# Fitting a minibinder to a GIY-YIG domain-containing protein

The site on this GIY-YIG domain-containing protein mixes aromatic and aliphatic side chains with charges of both signs. A binder must cover the oily surface while compensating any polar groups it deprives of water.

Target sequence: MVEKFTNWVQWEDRNSLVGIKYPGIYCIAVSSKPLNTFDFIPELEYIGMTNSKSGLRSRLNQFDDTIKKKRTNHGGADRFLYAYQNYDEVKSNIYVAIRPFECNIKNPLPKDLRIMGEVAKCEYDCWAIYIEKNGKYPKFNDMSNAPKFSKSK

Starting binder: MDEEIFNGDSVEEYEEAARNISSPKDRLRLLLSLDFFLRINGLDDDEIYDRAMKKIADGFEELDRRQ

Structures and binding outcomes alike are predictions from a modelled interface, not measurements. Each step alters the working design, the best binder so far, and its replacements are kept only if the prediction improves.

## Step 1: Asp35 to Gln, Phe36 to Met, Phe60 to Thr

The predicted interaction loses much of its strength, and no reliable pose emerges. In binder helix 2, Asp35 originally pairs with target Arg59 and hydrogen-bonds to target Tyr26 and Tyr46, while both phenylalanines provide packing. Losing the charge or either ring could be responsible.

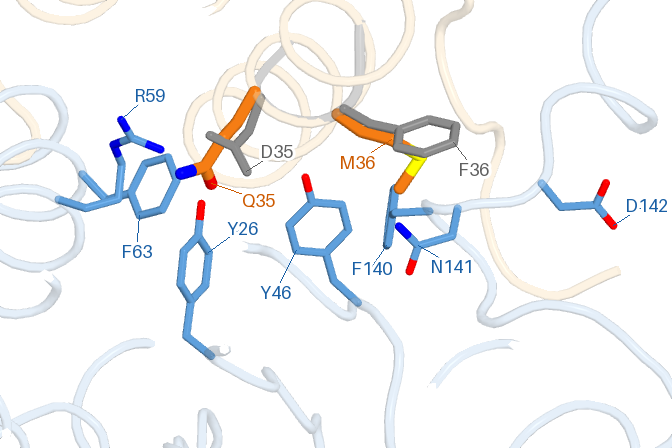
Asp35 to Gln and Phe36 to Met, overlaid on the earlier pose near target Tyr26, Tyr46 and Arg59, with old side chains gray, new ones orange and target residues blue. Dashes in these pictures mark polar contacts in a single prediction; the discussion ignores those that don't recur across predictions.

## Step 2: Pro24 to Ile, Arg29 to Trp, Leu31 to Val, Ala57 to Tyr

These replacements reduce predicted binding and leave the pose uncertain. Tryptophan cannot reproduce the salt bridge from Arg29, in binder helix 2, to target Glu45, which is one plausible cost.

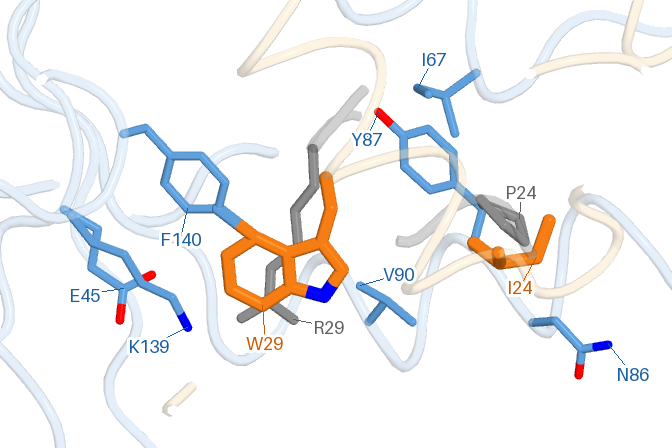
Pro24 to Ile and Arg29 to Trp near target Glu45, Asn86 and Phe140.

## Step 3: Arg27 to Gln, Leu31 to Gly

Computed binding strength seems far lower, with no dependable pose. The original helix 2 side chains cover target Phe63, Thr66 and Ile67. Glycine offers no side chain for packing and may also loosen the helix.

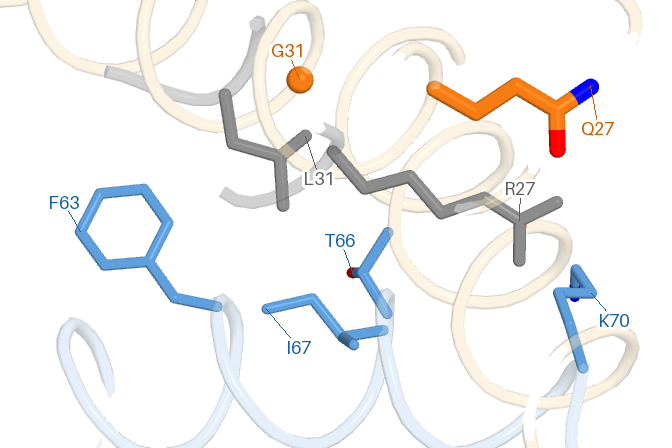
Arg27 to Gln and Leu31 to Gly, overlaid near target Phe63, Thr66 and Ile67.

## Step 4: Phe6 to Leu, Leu28 to Met, Leu31 to Ile, Ile40 to Met

The binder's modelled hold is stronger, and all four replacements are kept. In a shifted pose, Met28 of binder helix 2 additionally reaches target Trp11 and Phe63, Ile31 adds target Ile67, and Met40 trades target Met143 for Trp127. Binder Leu6 makes no lasting contact. Fuller nonpolar packing probably helps, though no replacement is tested alone.

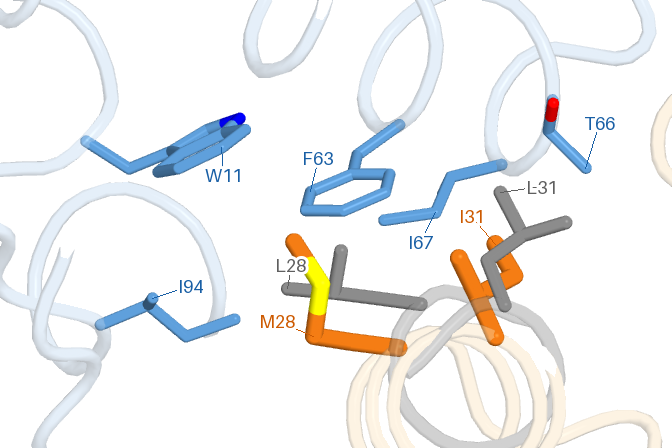
Leu28 to Met and Leu31 to Ile near target Trp11, Phe63 and Ile67.

## Step 5: Lys25 to Pro, Arg39 to Gln, Tyr49 to Lys, Asp64 to Met

The predicted interaction weakens greatly, and the pose is unresolved. The binder gives up the charges that pair Arg39 with target Glu123 and Asp64 with target Lys69. Proline may also disturb helix 2.

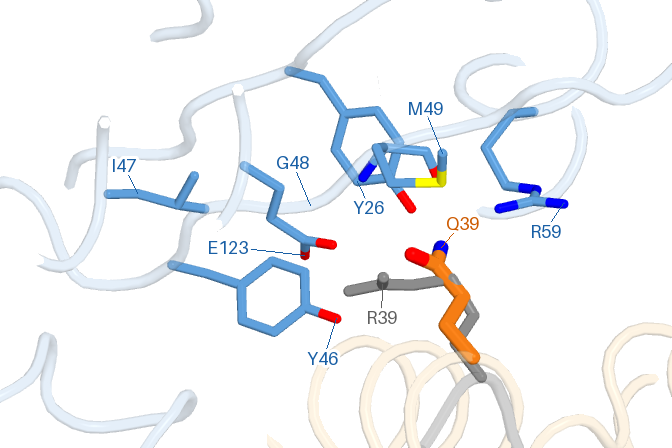
Arg39 to Gln, overlaid near target Tyr46, Arg59 and Glu123.

## Step 6: Asp9 to Arg, Pro24 to Gly

This pair enhances predicted binding and joins the working design. Proline packs against target Val90, whereas glycine makes a backbone hydrogen bond to target Glu89, perhaps through the amide hydrogen that proline lacks. The binder's loop residue Arg9 only grazes the surface, while its Asn20 and Ile21 gain contacts among target Phe149, Lys151 and Ser152.

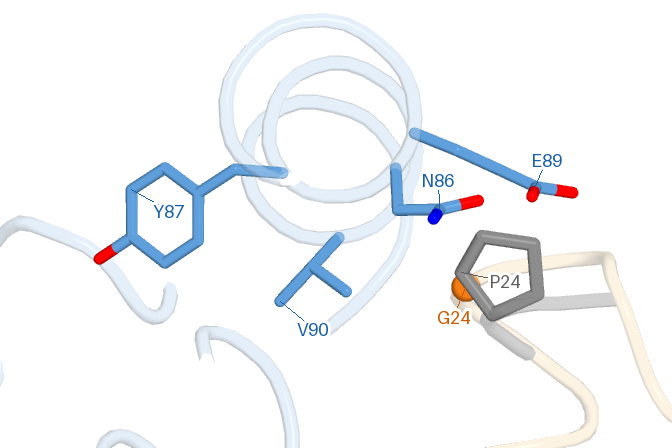
Pro24 to Gly near target Glu89 and Val90.

## Step 7: Arg9 to Met, Leu30 to Trp

Modelled binding seems weaker than for the working design. Neither new side chain holds a contact, so helix 2 loses the packing of Leu30 against target Phe149. Tryptophan may be too bulky here.

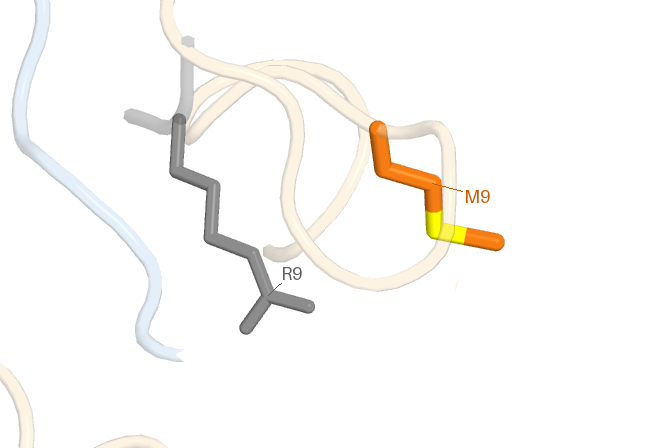
Arg9 to Met, with the old binder overlaid on the new pose and no target residue nearby.

## Step 8: Tyr14 to Phe, Gly24 to Ala, Lys25 to Arg, Ser33 to Ala

The binder's predicted hold is weaker. Its positions 24 and 25 both lose backbone hydrogen bonds to target Glu89, which may outweigh new packing between Phe14, in binder helix 1, and target Phe149.

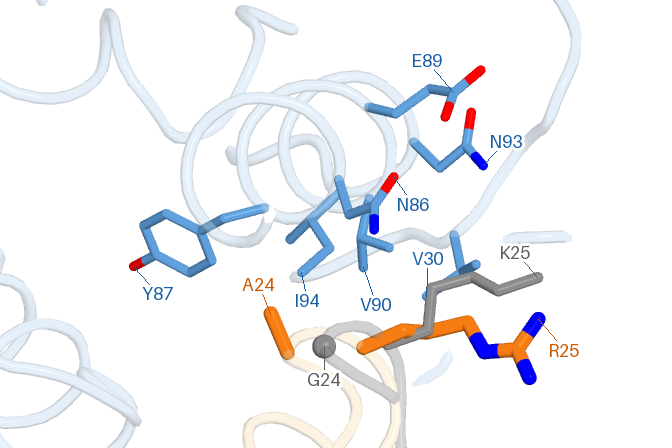
Gly24 to Ala and Lys25 to Arg near target Val30, Glu89 and Val90.

## Step 9: Lys25 to Leu, Ser33 to Ala, Ile48 to Thr

The computed interaction gains strength, and all three replacements carry forward. Binder position 25 loses its backbone hydrogen bond but still packs against target Val30 and Glu89, adding Asn93 and Ile94. This broader fit is a likely reason, since binder Ala33 makes only glancing contact and Thr48 none that persists.

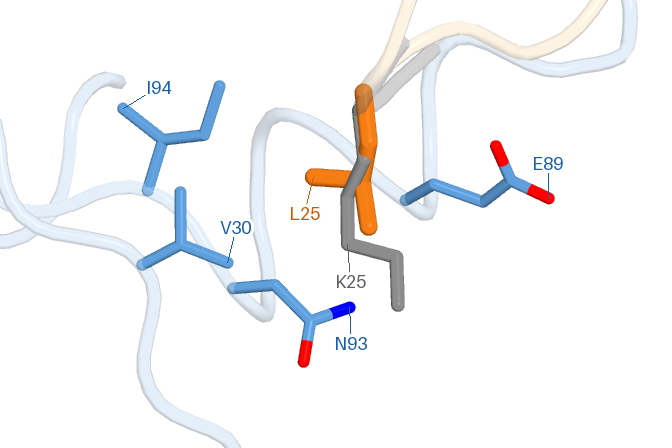
Lys25 to Leu near target Val30, Glu89, Asn93 and Ile94.

## Step 10: Glu3 to Asp, Leu6 to Phe, Arg29 to Ala, Phe36 to Met

This set sharply reduces predicted binding, and the pose moves. Binder Met36 keeps the phenylalanine's partners, but Ala29 loses target Glu45 and Phe149, making the missing arginine a reasonable suspect.

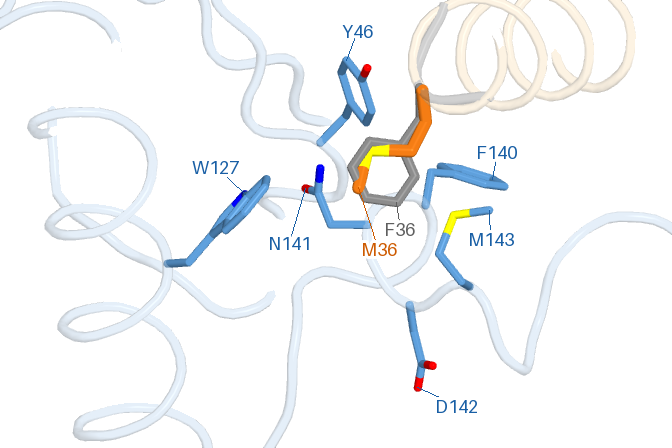
Phe36 to Met near target Tyr46, Trp127 and Met143.

## Step 11: Ala57 to Leu, Gln67 to Asn

Predicted binding strength seems lower. Leu57, in binder helix 3, adds target Lys69, and the terminal Asn67 hydrogen-bonds to target Tyr82. However, binder Met1 and Leu25 shed contacts, suggesting that local gains cost fit elsewhere.

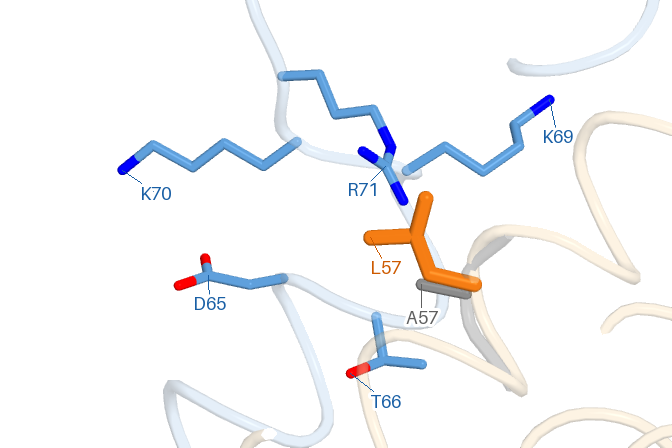
Ala57 to Leu near target Thr66 and Lys69.

## Step 12: Asn7 to Leu, Leu32 to Lys, Asp46 to Glu, Arg65 to Ile

The modelled hold is far weaker, without a trustworthy pose. Leu32, in binder helix 2, normally lies against target Ile28, Tyr46 and Phe63, where burying a charge is probably costly. The other replaced residues have little or no contact.

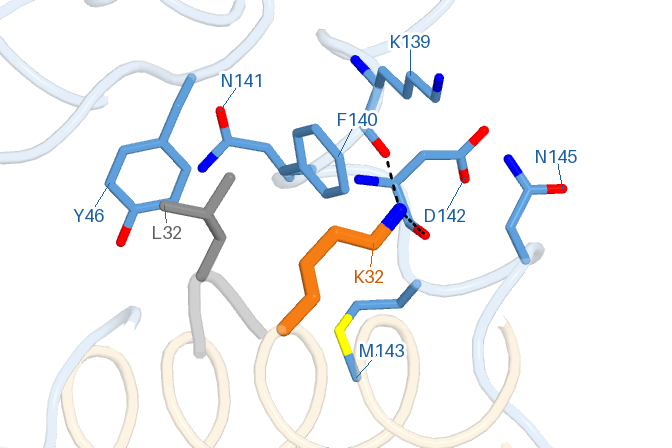
Leu32 to Lys with target Tyr46, Phe140 and Met143.

## Step 13: Arg27 to Tyr, Ile56 to Leu, Leu63 to Met

The predicted interaction loses a great deal of strength. As the binder shifts, its position 27 leaves target Tyr84 for Thr66 and Lys70, and its position 56, in helix 3, loses target Thr66. The new side chains may fit the earlier arrangement poorly.

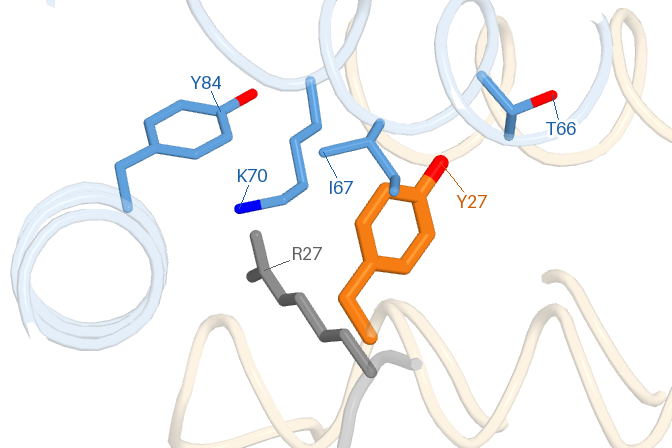
Arg27 to Tyr near target Thr66, Lys70 and Tyr84.

## Step 14: Glu3 to Leu, Arg29 to Lys, Asp35 to Leu, Glu61 to Pro

Together these greatly reduce computed binding, leaving no convincing pose. Leucine cannot supply the polar bonds from binder Asp35 to target Tyr26, Tyr46 and Arg59, and proline may distort helix 3.

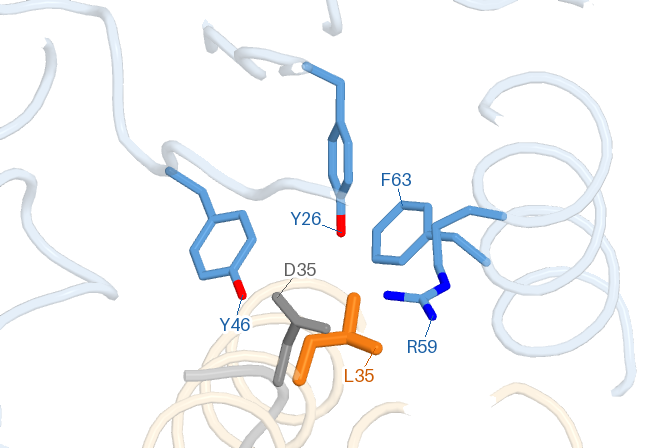
Asp35 to Leu near target Tyr26, Tyr46 and Arg59.

## Step 15: Ser23 to Asp, Met53 to Val

Binding is expected to be weaker than for the working design. The binder's loop residue Ser23 hydrogen-bonds to target Glu89; aspartate loses that bond and may repel the carboxylate. Binder Gly24 and Leu25 lose the same partner, while Val53 rests against target Gln62.

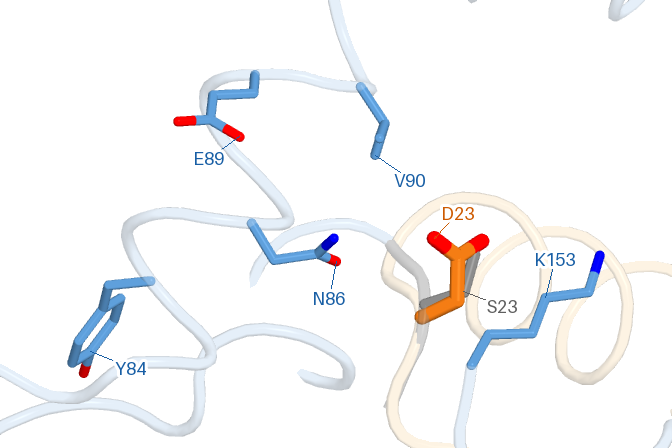
Ser23 to Asp near target Asn86, Glu89 and Val90.

## Step 16: Leu25 to Asn, Ala33 to Gln, Met53 to Val

The predicted hold is much weaker. Binder Asn25 hydrogen-bonds to target Glu89 but abandons Val30, Asn93 and Ile94. Added packing by binder Gln33, also in helix 2, apparently cannot compensate.

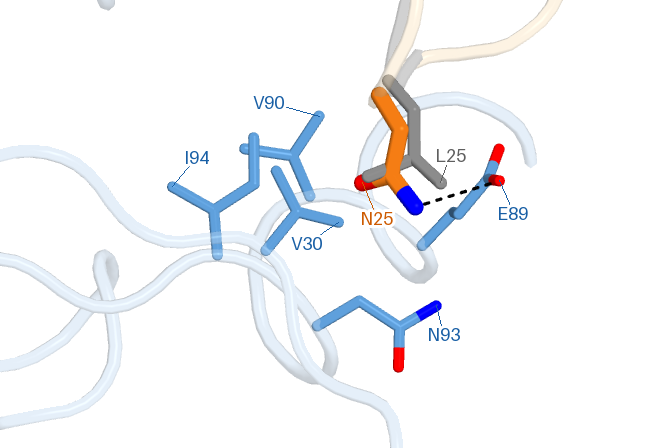
Leu25 to Asn near target Val30, Glu89 and Ile94.

## Step 17: Leu6 to Tyr, Ser22 to Val, Arg27 to Leu, Tyr49 to Trp

The modelled interaction weakens sharply, and the pose changes. Trp49, in binder helix 3, gains a hydrogen bond to target Thr66 but leaves Arg59. The binder's loop position 22 loses hydrogen bonds to target Tyr84, Asn86 and Ser152, possibly releasing an anchor.

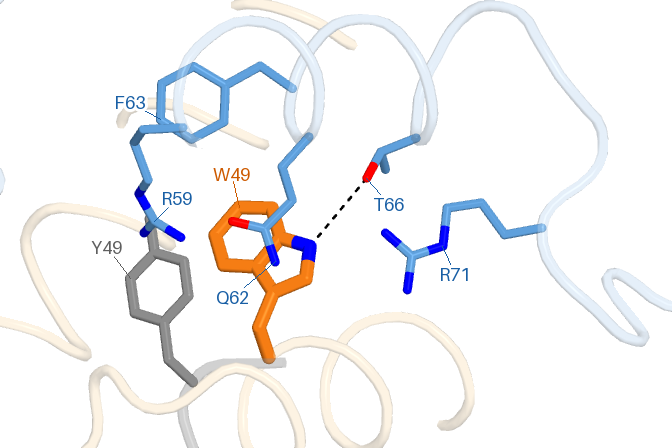
Tyr49 to Trp near target Arg59, Gln62 and Thr66.

## Step 18: Leu30 to Tyr, Tyr49 to Leu, Asp64 to Gln, Gln67 to Tyr

This combination severely reduces predicted binding. Binder Leu30, Tyr49 and Asp64 previously meet target Phe149, Arg59 and Tyr82, respectively. Without a reliable new pose, the contacts cannot identify the cause.

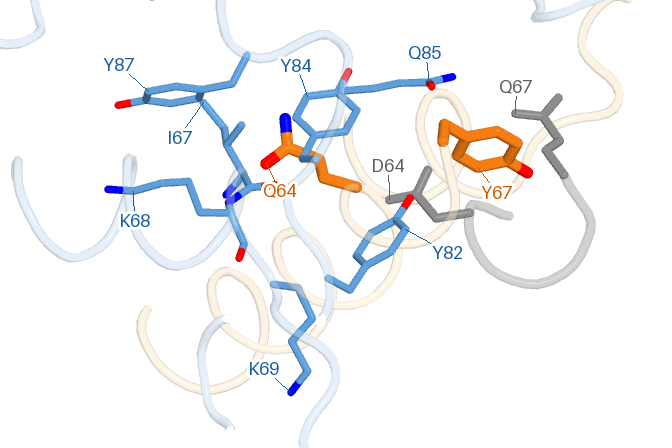
Asp64 to Gln and Gln67 to Tyr, overlaid near target Lys69, Tyr82 and Tyr84.

## Step 19: Arg27 to Gln, Arg29 to Lys, Ile31 to Leu

Computed binding strength seems far lower, with a displaced pose. In binder helix 2, Leu31 keeps the same partners, but Gln27 loses target Tyr84, and Lys29 loses target Glu45 and Phe149. Positive charge alone may not substitute for arginine's reach and flat guanidinium group.

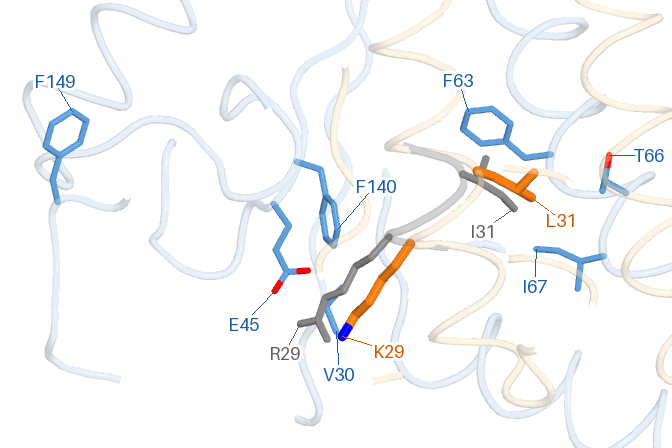
Arg29 to Lys and Ile31 to Leu near target Glu45, Phe63 and Phe140.

## The resulting design

The best design combines steps 4, 6 and 9 and is predicted to bind far better than the start, with a confidently modelled interface.

Final binder: MDEEILNGRSVEEYEEAARNISSGLDRMRLILALDFFLRMNGLDDDETYDRAMKKIADGFEELDRRQ

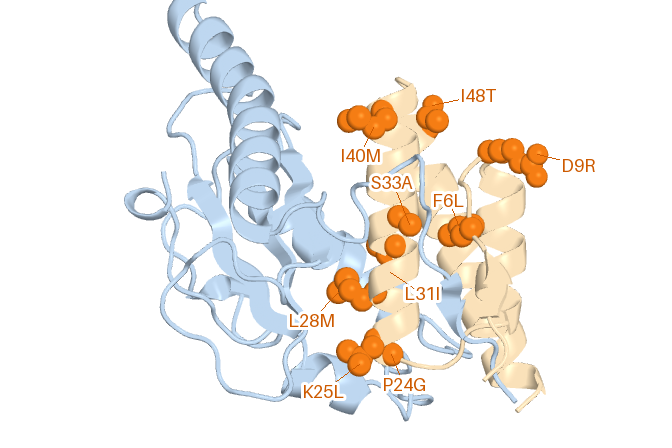
The final complex, with the target pale blue, the binder pale orange and side chains that differ from the start as orange spheres.

## What this target wants from a binder

The predictions favor an interface carried by binder helix 2, although grouped replacements leave individual preferences as inferences. Its nonpolar Leu25, Met28, Ile31 and Leu32 cover the surface around target Val30, Phe63, Ile67 and Ile94. Binder Leu30 meets target Phe149, while binder Phe36 and Met40 meet target Trp127. Among these sit matched charges: binder Arg29, Asp35 and Arg39 pair with target Glu45, Arg59 and Glu123, respectively.

At the entrance to that helix, the models favor the binder's small, hydrogen-bonding Ser22, Ser23 and Gly24, followed by Arg27 against target Tyr84. Binder helix 3 adds packing through Tyr49, Ile56 and Phe60.

The predictions disfavor variants that remove the salt bridges, put charge at binder position 32, bring an acid near target Glu89, or enlarge binder positions 30 and 57. A new local contact is a poor guide when established ones disappear elsewhere.